The target is a glutaredoxin from Reinekea.

Target sequence: MRPILSENLAHPAIQAKLGGDQSLLNEVRQAIGRHAVVVVGMKQNPVVKSSRKLLDEQQVEHLYLEYGSYMSKWRERLAIKMWTGFETFPQIFIGGALIGGYTDLKALVAAGELKALLAAGSV

Starting nanobody (VHH), numbered sequentially along the chain: EVQLVESGGGLVQPGGSLTLSCAASGFTISGAYLAWYRQAPGKKRELVAGINIVEVAKYMDSVKGRFTISRDNAKNSVYLQMNSLRAEDTAVYYCATSTWVGGMRLGPGEGGLLWGQGTLVTVSS

Structure prediction before any mutation:
């Protein structure tokens, strides 16, 4: 289990600052709730492009949410990372679960388990 | 070691209530899809309720309005509140999660899910 500082251990004066700039989180949460596969990424990231290409090769439709570039929206992307606990982009959600990034998607595909995972998360 | 351990099952009269709990260990549920399934004697295992990482829940039709799935990421647990219980709700209830979470394969699973051992709920006069 990853450690998360309990809010009651944070001084009240800084509690409103925890979690960073969360302005994008509602859109991401709604996308995950409505779509079986969501890729959260950023502009000009070759690993994001590779992830989407792999999904296309598997004939798996996905929603792609693109937030900024290395020079923009980094605070908003940081808040997404703090929320999910996953430190890099892309962040890939399949069947209502966070899979991880590109290397994790590759491993899932190589194991032949992508279809089963999609079916499990579809209620 | 990755485990899901259900508790809270028992004997209850029709119209009664029970709360099922499922404690996860060996992984953090915050990135996981979680579900409750049930299997009545002589029947196939069926989905009762599922909840995703953004707390969107879905229910089978026969339990809507009576059952509530919830998750508590701080306690690494998922719950099923069962109200207005009926005889047809009698089953072994299983906690389940996705076999892949946060870059980790939790286990081989079956049908994309890792399963707990189950807890028996009996609804009888």
């Amino acid at each position: 289990m990853r450690p998360i500082l309990s809010e009651n251990l944070a001084h009240p004066a800084i509690q409103a600052k925890l979690g960073g700039d969360q302005s994008l989180l509602n859109e991401v949460r709604q996308a995950i709730g409505r779509h079986a596969v969501v890729v959260v990424g950023m502009k000009q990231n070759p690993v994001v492009k590779s992830s989407r290409k792999l999904l296309d090769e598997q004939q798996v439709e996905h929603l792609y949410l693109e937030y900024g570039s290395y020079m923009s929206k980094w605070r908003e992307r940081l808040a997404i990372k703090m929320w999910t606990g996953f430190e890099t982009f892309p962040q890939i959600f399949i069947g209502g679960a966070l899979i991880g990034g590109y290397t994790d998607l590759k491993a899932l595909v190589a194991a032949g388990e992508l279809k089963a995972l999609l079916a499990a998360g579809s209620v | 070691e990755v485990q899901l351990v259900e508790s809270g099952g028992g004997l209850v009269q029709p119209g009664g209530s029970l709360t099922l709990s499922c404690a996860a260990s060996g992984f953090t549920i915050s990135g996981a899809y979680l579900a409750w399934y049930r299997q009545a004697p002589g029947k196939k295992r069926e989905l009762v309720a599922g909840i995703n990482i953004v707390e969107v829940a879905k229910y089978m039709d026969s339990v809507k309005g009576r059952f509530t799935i919830s998750r508590d990421n701080a306690k690494n647990s998922v719950y099923l509140q069962m109200n207005s219980l009926r005889a047809e709700d009698t089953a072994v209830y299983y906690c389940a999660t996705s076999t892949w979470v946060g870059g980790m394969r939790l286990g081989p699973g079956e049908g994309g899910l890792l399963w707990g051992q189950g807890t028996l709920v009996t609804v009888s006069s």

Every complex described here is a computed model, and every binding outcome is a prediction rather than a measurement.

The first candidate changes N to L at position 52, in the binder's CDR2, and is predicted to be strongly deleterious. The asparagine rests against target G96, whereas the leucine variant cannot be placed reliably on the target. A larger, nonpolar side chain may suit this spot poorly. The starting design remains the incumbent, the best design so far.

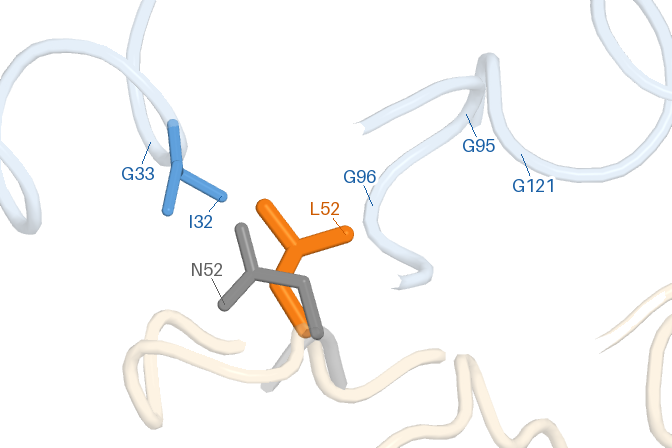
N to L at binder position 52, with the old side chain gray, the new one orange, and target residues including I32, G95 and G96 blue. Here and below, any dashes link polar atoms that lie close in one sampled model; the discussion ignores those that don't recur across predictions.

Changing I to Q at position 53, next door, is also predicted to be strongly deleterious. The isoleucine packs against target I32 and F93 while its backbone hydrogen-bonds to that of target G96. Glutamine yields no dependable complex, plausibly because these hydrophobic neighbors offer its amide nothing to replace water.

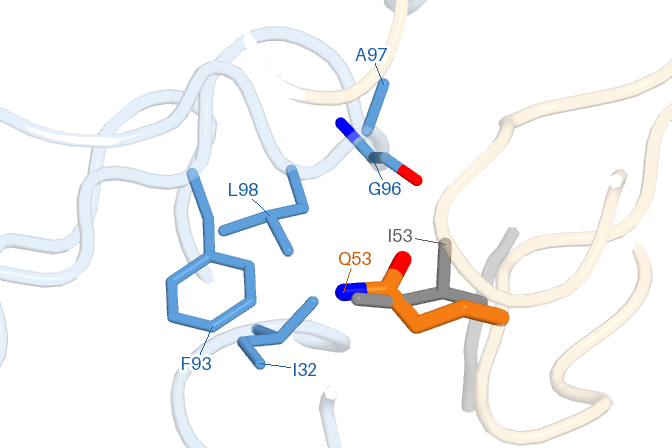
I to Q at position 53, with target I32, F93 and G96.

In CDR3, G to S at position 102 is predicted to be strongly beneficial. Both residues make a backbone hydrogen bond with target L98, and elsewhere binder W100 stops packing against target E113, so the contacts do not explain the gain. Serine is less flexible than glycine and may steady the loop. This candidate becomes the incumbent.

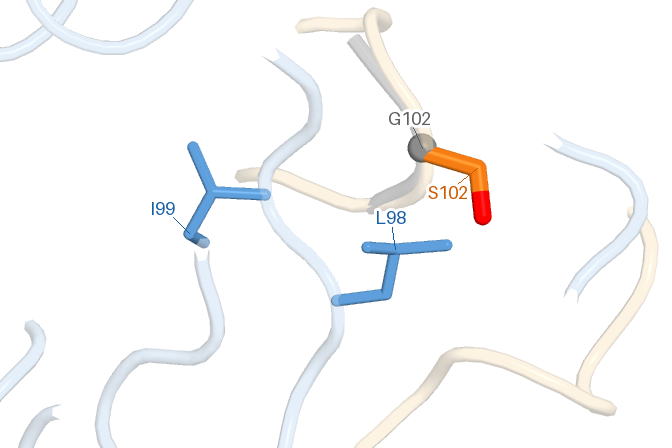
G to S at position 102, with target L98 and I99.

The neighboring mutation, G to K at position 103, is predicted to be strongly deleterious. The glycine pairs its backbone with that of target I99, and with lysine no reliable binding mode emerges. Such a close approach of two main chains may leave little room for a side chain.

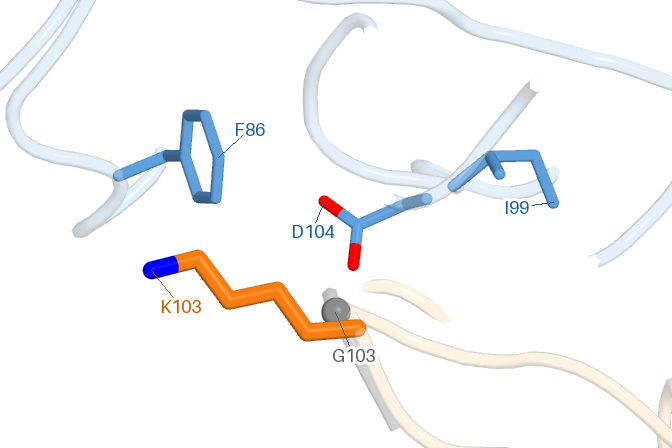
G to K at position 103, with target F86, I99 and D104.

A candidate combining S to R at position 102 with R to N at position 105 is predicted to be strongly deleterious. In the incumbent's CDR3, S102 bonds to the backbone of target L98, and R105 forms a salt bridge with target E113. The variant's placement is uncertain. Crowding at 102, loss of the charge at 105, or both could be responsible.

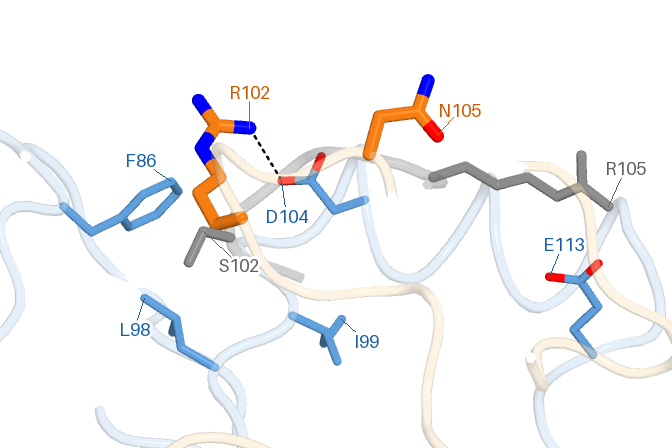
S to R at position 102 and R to N at position 105, with target L98, I99 and E113.

With G to M at position 103, the prediction is again strongly deleterious. No trustworthy complex remains to show the backbone bond to target I99. Methionine is uncharged, so lysine's charge is unlikely to be the whole problem here.

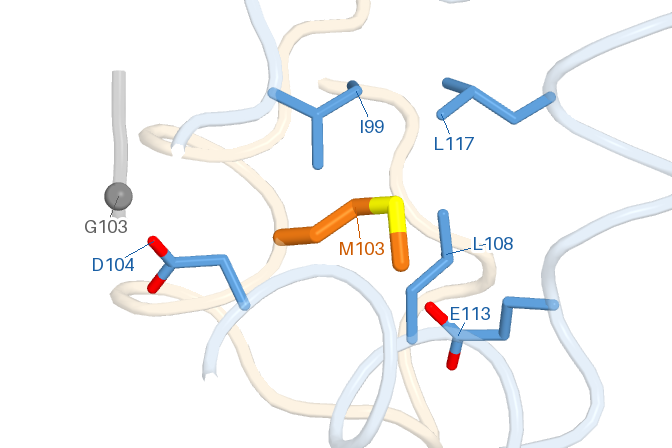
G to M at position 103, with target I99, D104 and L108.

In CDR1, G to N at position 31 is predicted to be beneficial. Asparagine keeps glycine's backbone hydrogen bond with target L98, packs against that leucine, and adds a hydrogen bond to the backbone of target T84. These additions apparently outweigh the loss of a hydrogen bond from binder T28 to the backbone of target R2. The new incumbent carries N31 and S102.

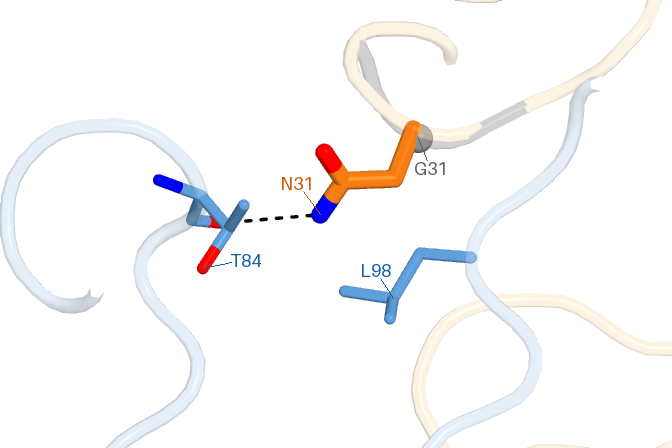
G to N at position 31, with target T84 and L98.

Together, N to D at position 52 and I to M at position 53 are predicted to be beneficial. Aspartate lies against target G96 just as asparagine does. In the incumbent, I53 packs against target F93 and G96; methionine keeps these contacts and the backbone bond to G96, and also reaches target I32, W83, A97 and L98. Its flexible chain seems to fill this hydrophobic patch more fully, although this candidate alone cannot separate the two mutations. Both are carried forward.

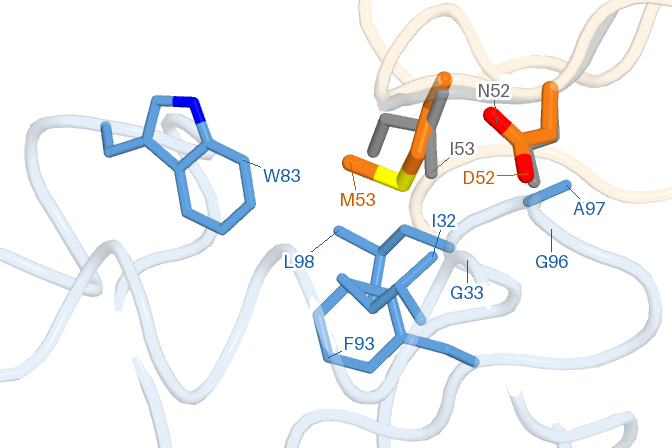
N to D at position 52 and I to M at position 53, with target I32, W83, F93, G96 and L98.

Also in CDR2, K to M at position 58 is predicted to be strongly deleterious. The lysine leans on target V123, and the variant has no well-defined placement. Methionine could in principle pack similarly, so this contact leaves the result unexplained.

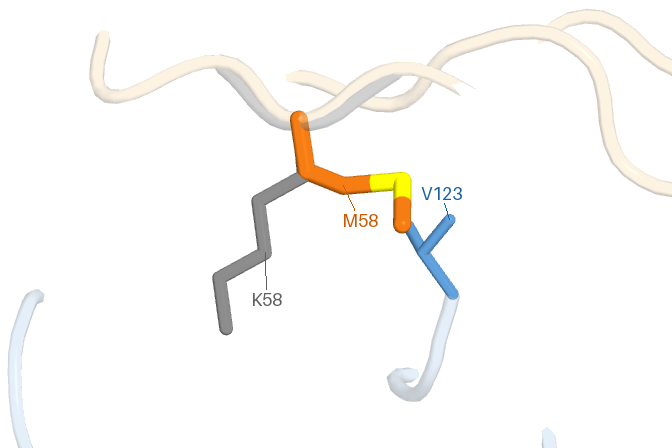
K to M at position 58, with target V123.

The mutation V to Q at position 54 is predicted to be strongly deleterious. This CDR2 valine nestles among target R29, I32 and W83, whereas glutamine gives no convincing complex. The site probably prefers a compact, nonpolar side chain.

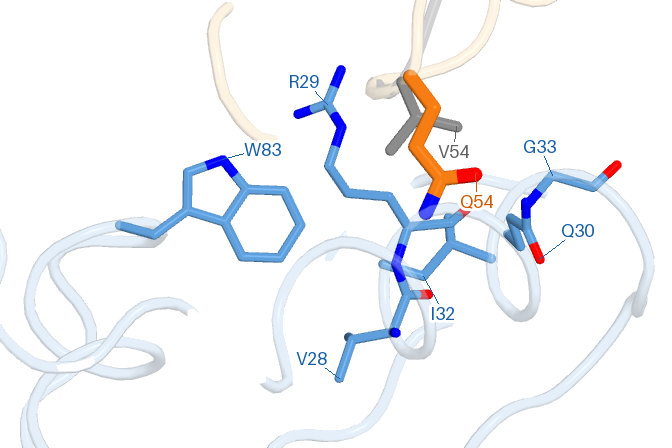
V to Q at position 54, with target R29, I32 and W83.

Reverting D to N at position 52 is predicted to be neutral. Asparagine still touches target G96 and also meets target V123, which binder L47 no longer does. The charge at 52 thus seems to matter little, pointing to M53 as the source of the earlier joint gain. The incumbent keeps D52.

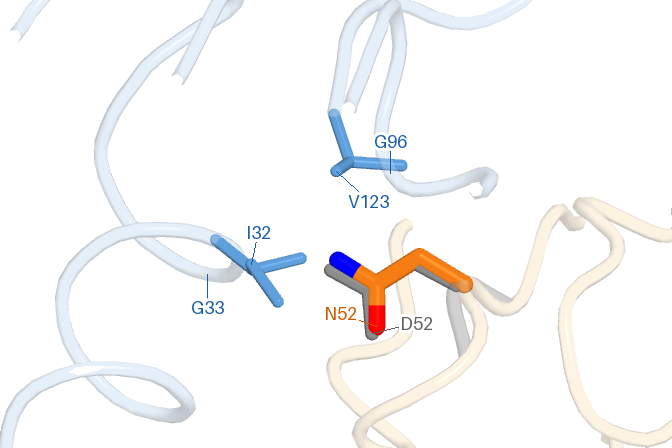
D to N at position 52, with target G96 and V123.

Back in CDR3, G to F at position 111 is predicted to be strongly deleterious. The glycine only grazes target A116 and A120, yet with phenylalanine the binder has no reliable position. A rigid ring may be hard to fit beside this target helix.

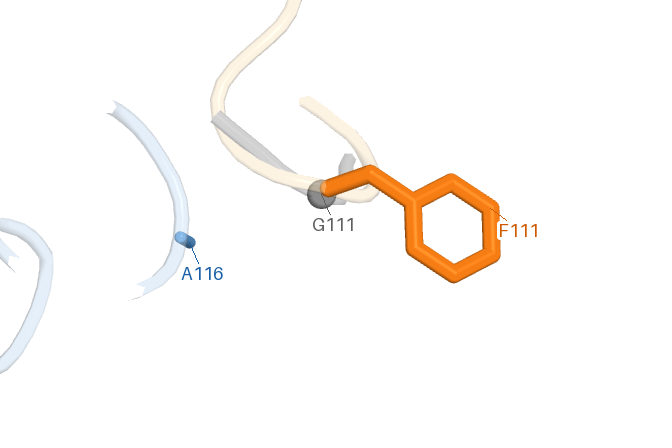
G to F at position 111, with target A116.

Pairing S to M at position 98 with G to E at position 103 is predicted to be strongly deleterious. In the incumbent's CDR3, S98 lightly brushes target A97 and L117, and G103 bonds to the backbone of target I99. The variant's binding mode is unresolved. Earlier results at 103 suggest that losing glycine could suffice, leaving the effect of M98 unknown.

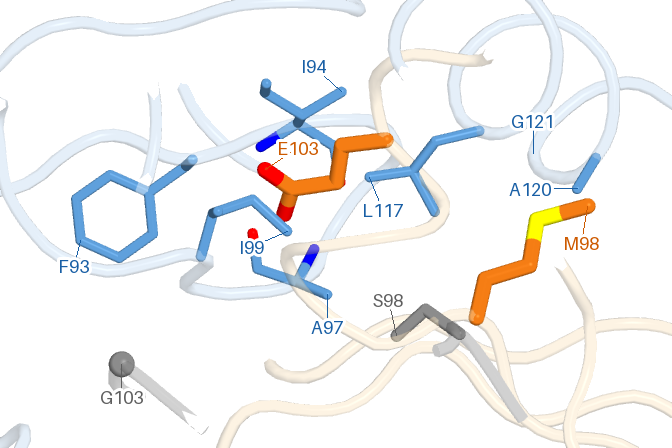
S to M at position 98 and G to E at position 103, with target A97, I99 and L117.

Another CDR3 pair, V to I at position 101 and L to D at position 113, is predicted to be strongly deleterious. Binder V101 has only marginal contact with target L98 and I99, while binder L113 packs against target A120. No dependable complex results. Placing a carboxylate beside that alanine looks like the harsher change, but neither mutation is tested alone.

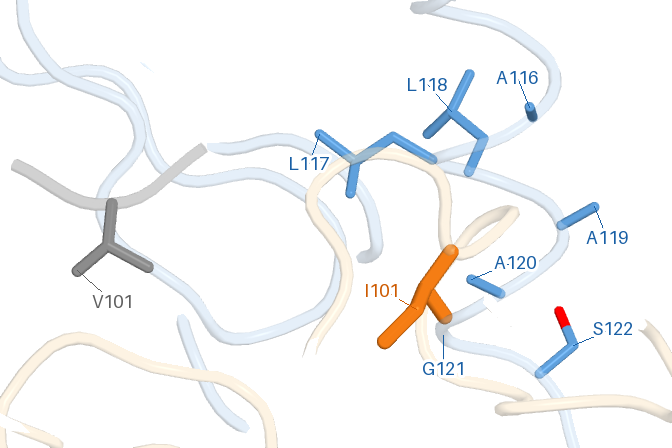
V to I at position 101, with target A116, L117 and A120.

For A to L at position 32, in CDR1, the prediction is strongly deleterious. Alanine just reaches target G96 and A97, and the leucine variant cannot be positioned with confidence. Sparse contact need not mean spare room: leucine may crowd the interface or the binder's own loops.

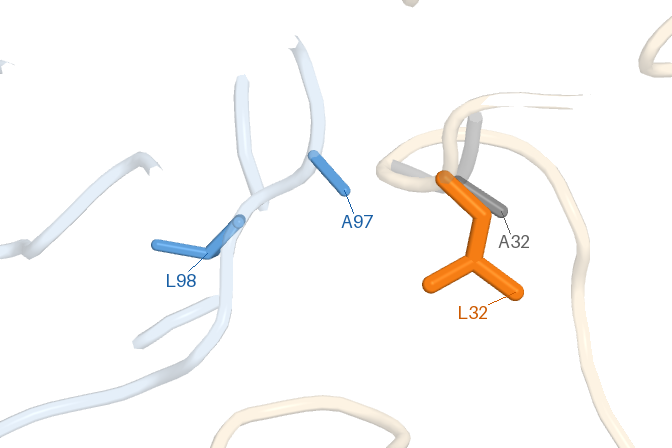
A to L at position 32, with target A97 and L98.

A candidate with N to Y at position 31 and V to W at position 54 is predicted to be strongly deleterious. It replaces the asparagine that bonds to target T84 and L98 and the valine that sits among target R29, I32 and W83. No credible arrangement is found, and either aromatic side chain could be too large for its site.

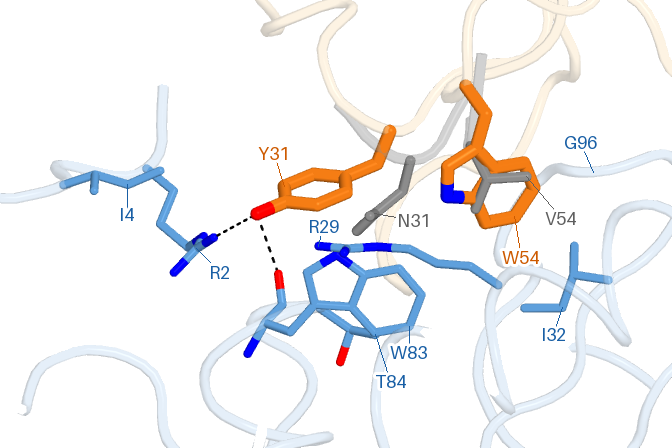
N to Y at position 31 and V to W at position 54, with target R29, I32, W83 and T84.

Changing G to R at position 111 is predicted to be neutral, and the incumbent stays. Like glycine, arginine only skims target A116 and A120. Size alone therefore seems not to explain the phenylalanine result; a flexible, charged chain may turn toward water more readily than a hydrophobic ring.

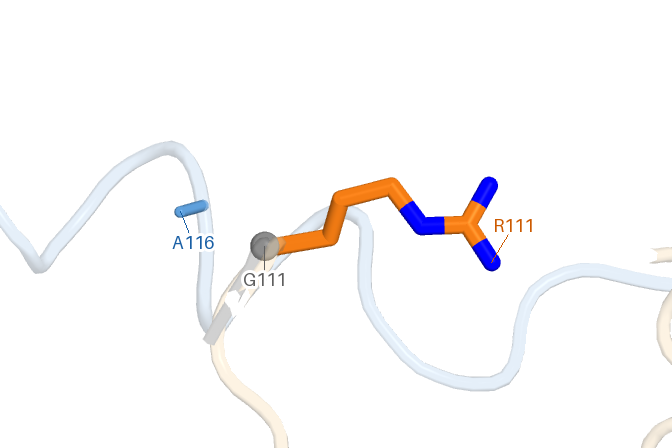
G to R at position 111, with target A116.

The mutation G to P at position 103 is predicted to be strongly deleterious. Glycine's backbone pairing with target I99 gives way to an uncertain complex. Proline restricts the backbone and lacks an amide hydrogen, but since every replacement tried here fares badly, the shared cause is probably the loss of glycine's small size or flexibility.

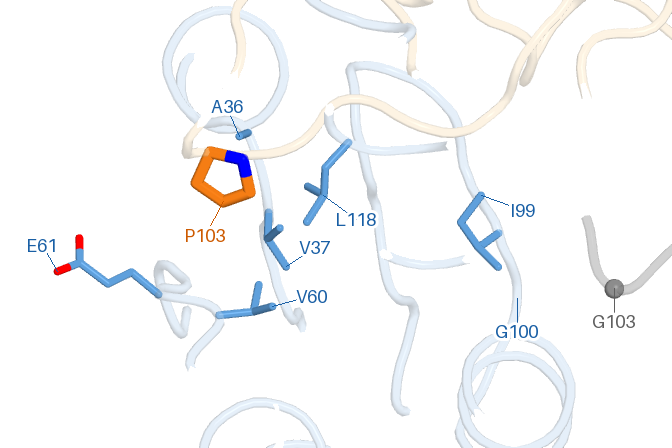
G to P at position 103, with target residues including I99 and G100.

The best design overall carries G to N at position 31, N to D at position 52, I to M at position 53 and G to S at position 102. Relative to the start, this set is predicted to be strongly beneficial, and the interface is modeled with confidence.

Final sequence: EVQLVESGGGLVQPGGSLTLSCAASGFTISNAYLAWYRQAPGKKRELVAGIDMVEVAKYMDSVKGRFTISRDNAKNSVYLQMNSLRAEDTAVYYCATSTWVSGMRLGPGEGGLLWGQGTLVTVSS

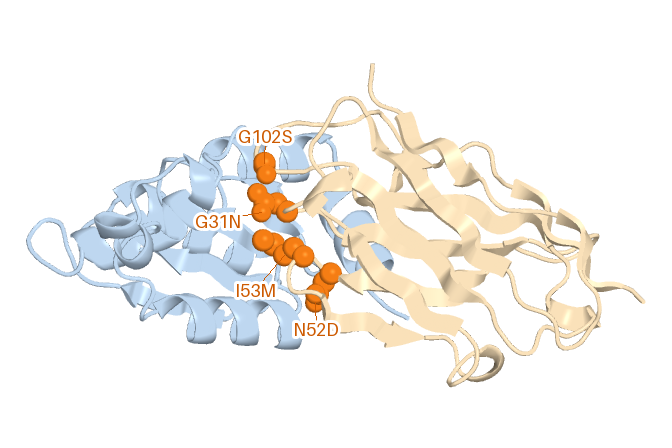
The final complex, with the target pale blue, the binder pale orange, and side chains that differ from the start as orange spheres.

The predictions favor a binder whose three CDR loops all hydrogen-bond to the target's backbone between G96 and I99, through binder positions 31, 53, 102 and 103. They prefer asparagine at 31, which also reaches target T84, serine at 102 and glycine at 103. The target's hydrophobic patch around I32, W83 and F93 is best served by a flexible methionine at 53 and a compact valine at 54, beside a small polar residue, aspartate or asparagine, at 52.

The favored design also keeps binder W100 against target I99, A107 and L108, with W100 hydrogen-bonded and binder R105 salt-bridged to target E113. Binder L113 covers target A120, binder Y33 meets target G121, and binder L47 and K58 rest on target V123, though of these only K58 is tested alone.

The predictions disfavor glutamine at 53 or 54, leucine at 32 or 52, methionine at 58, phenylalanine at 111 and every tested replacement of glycine at 103.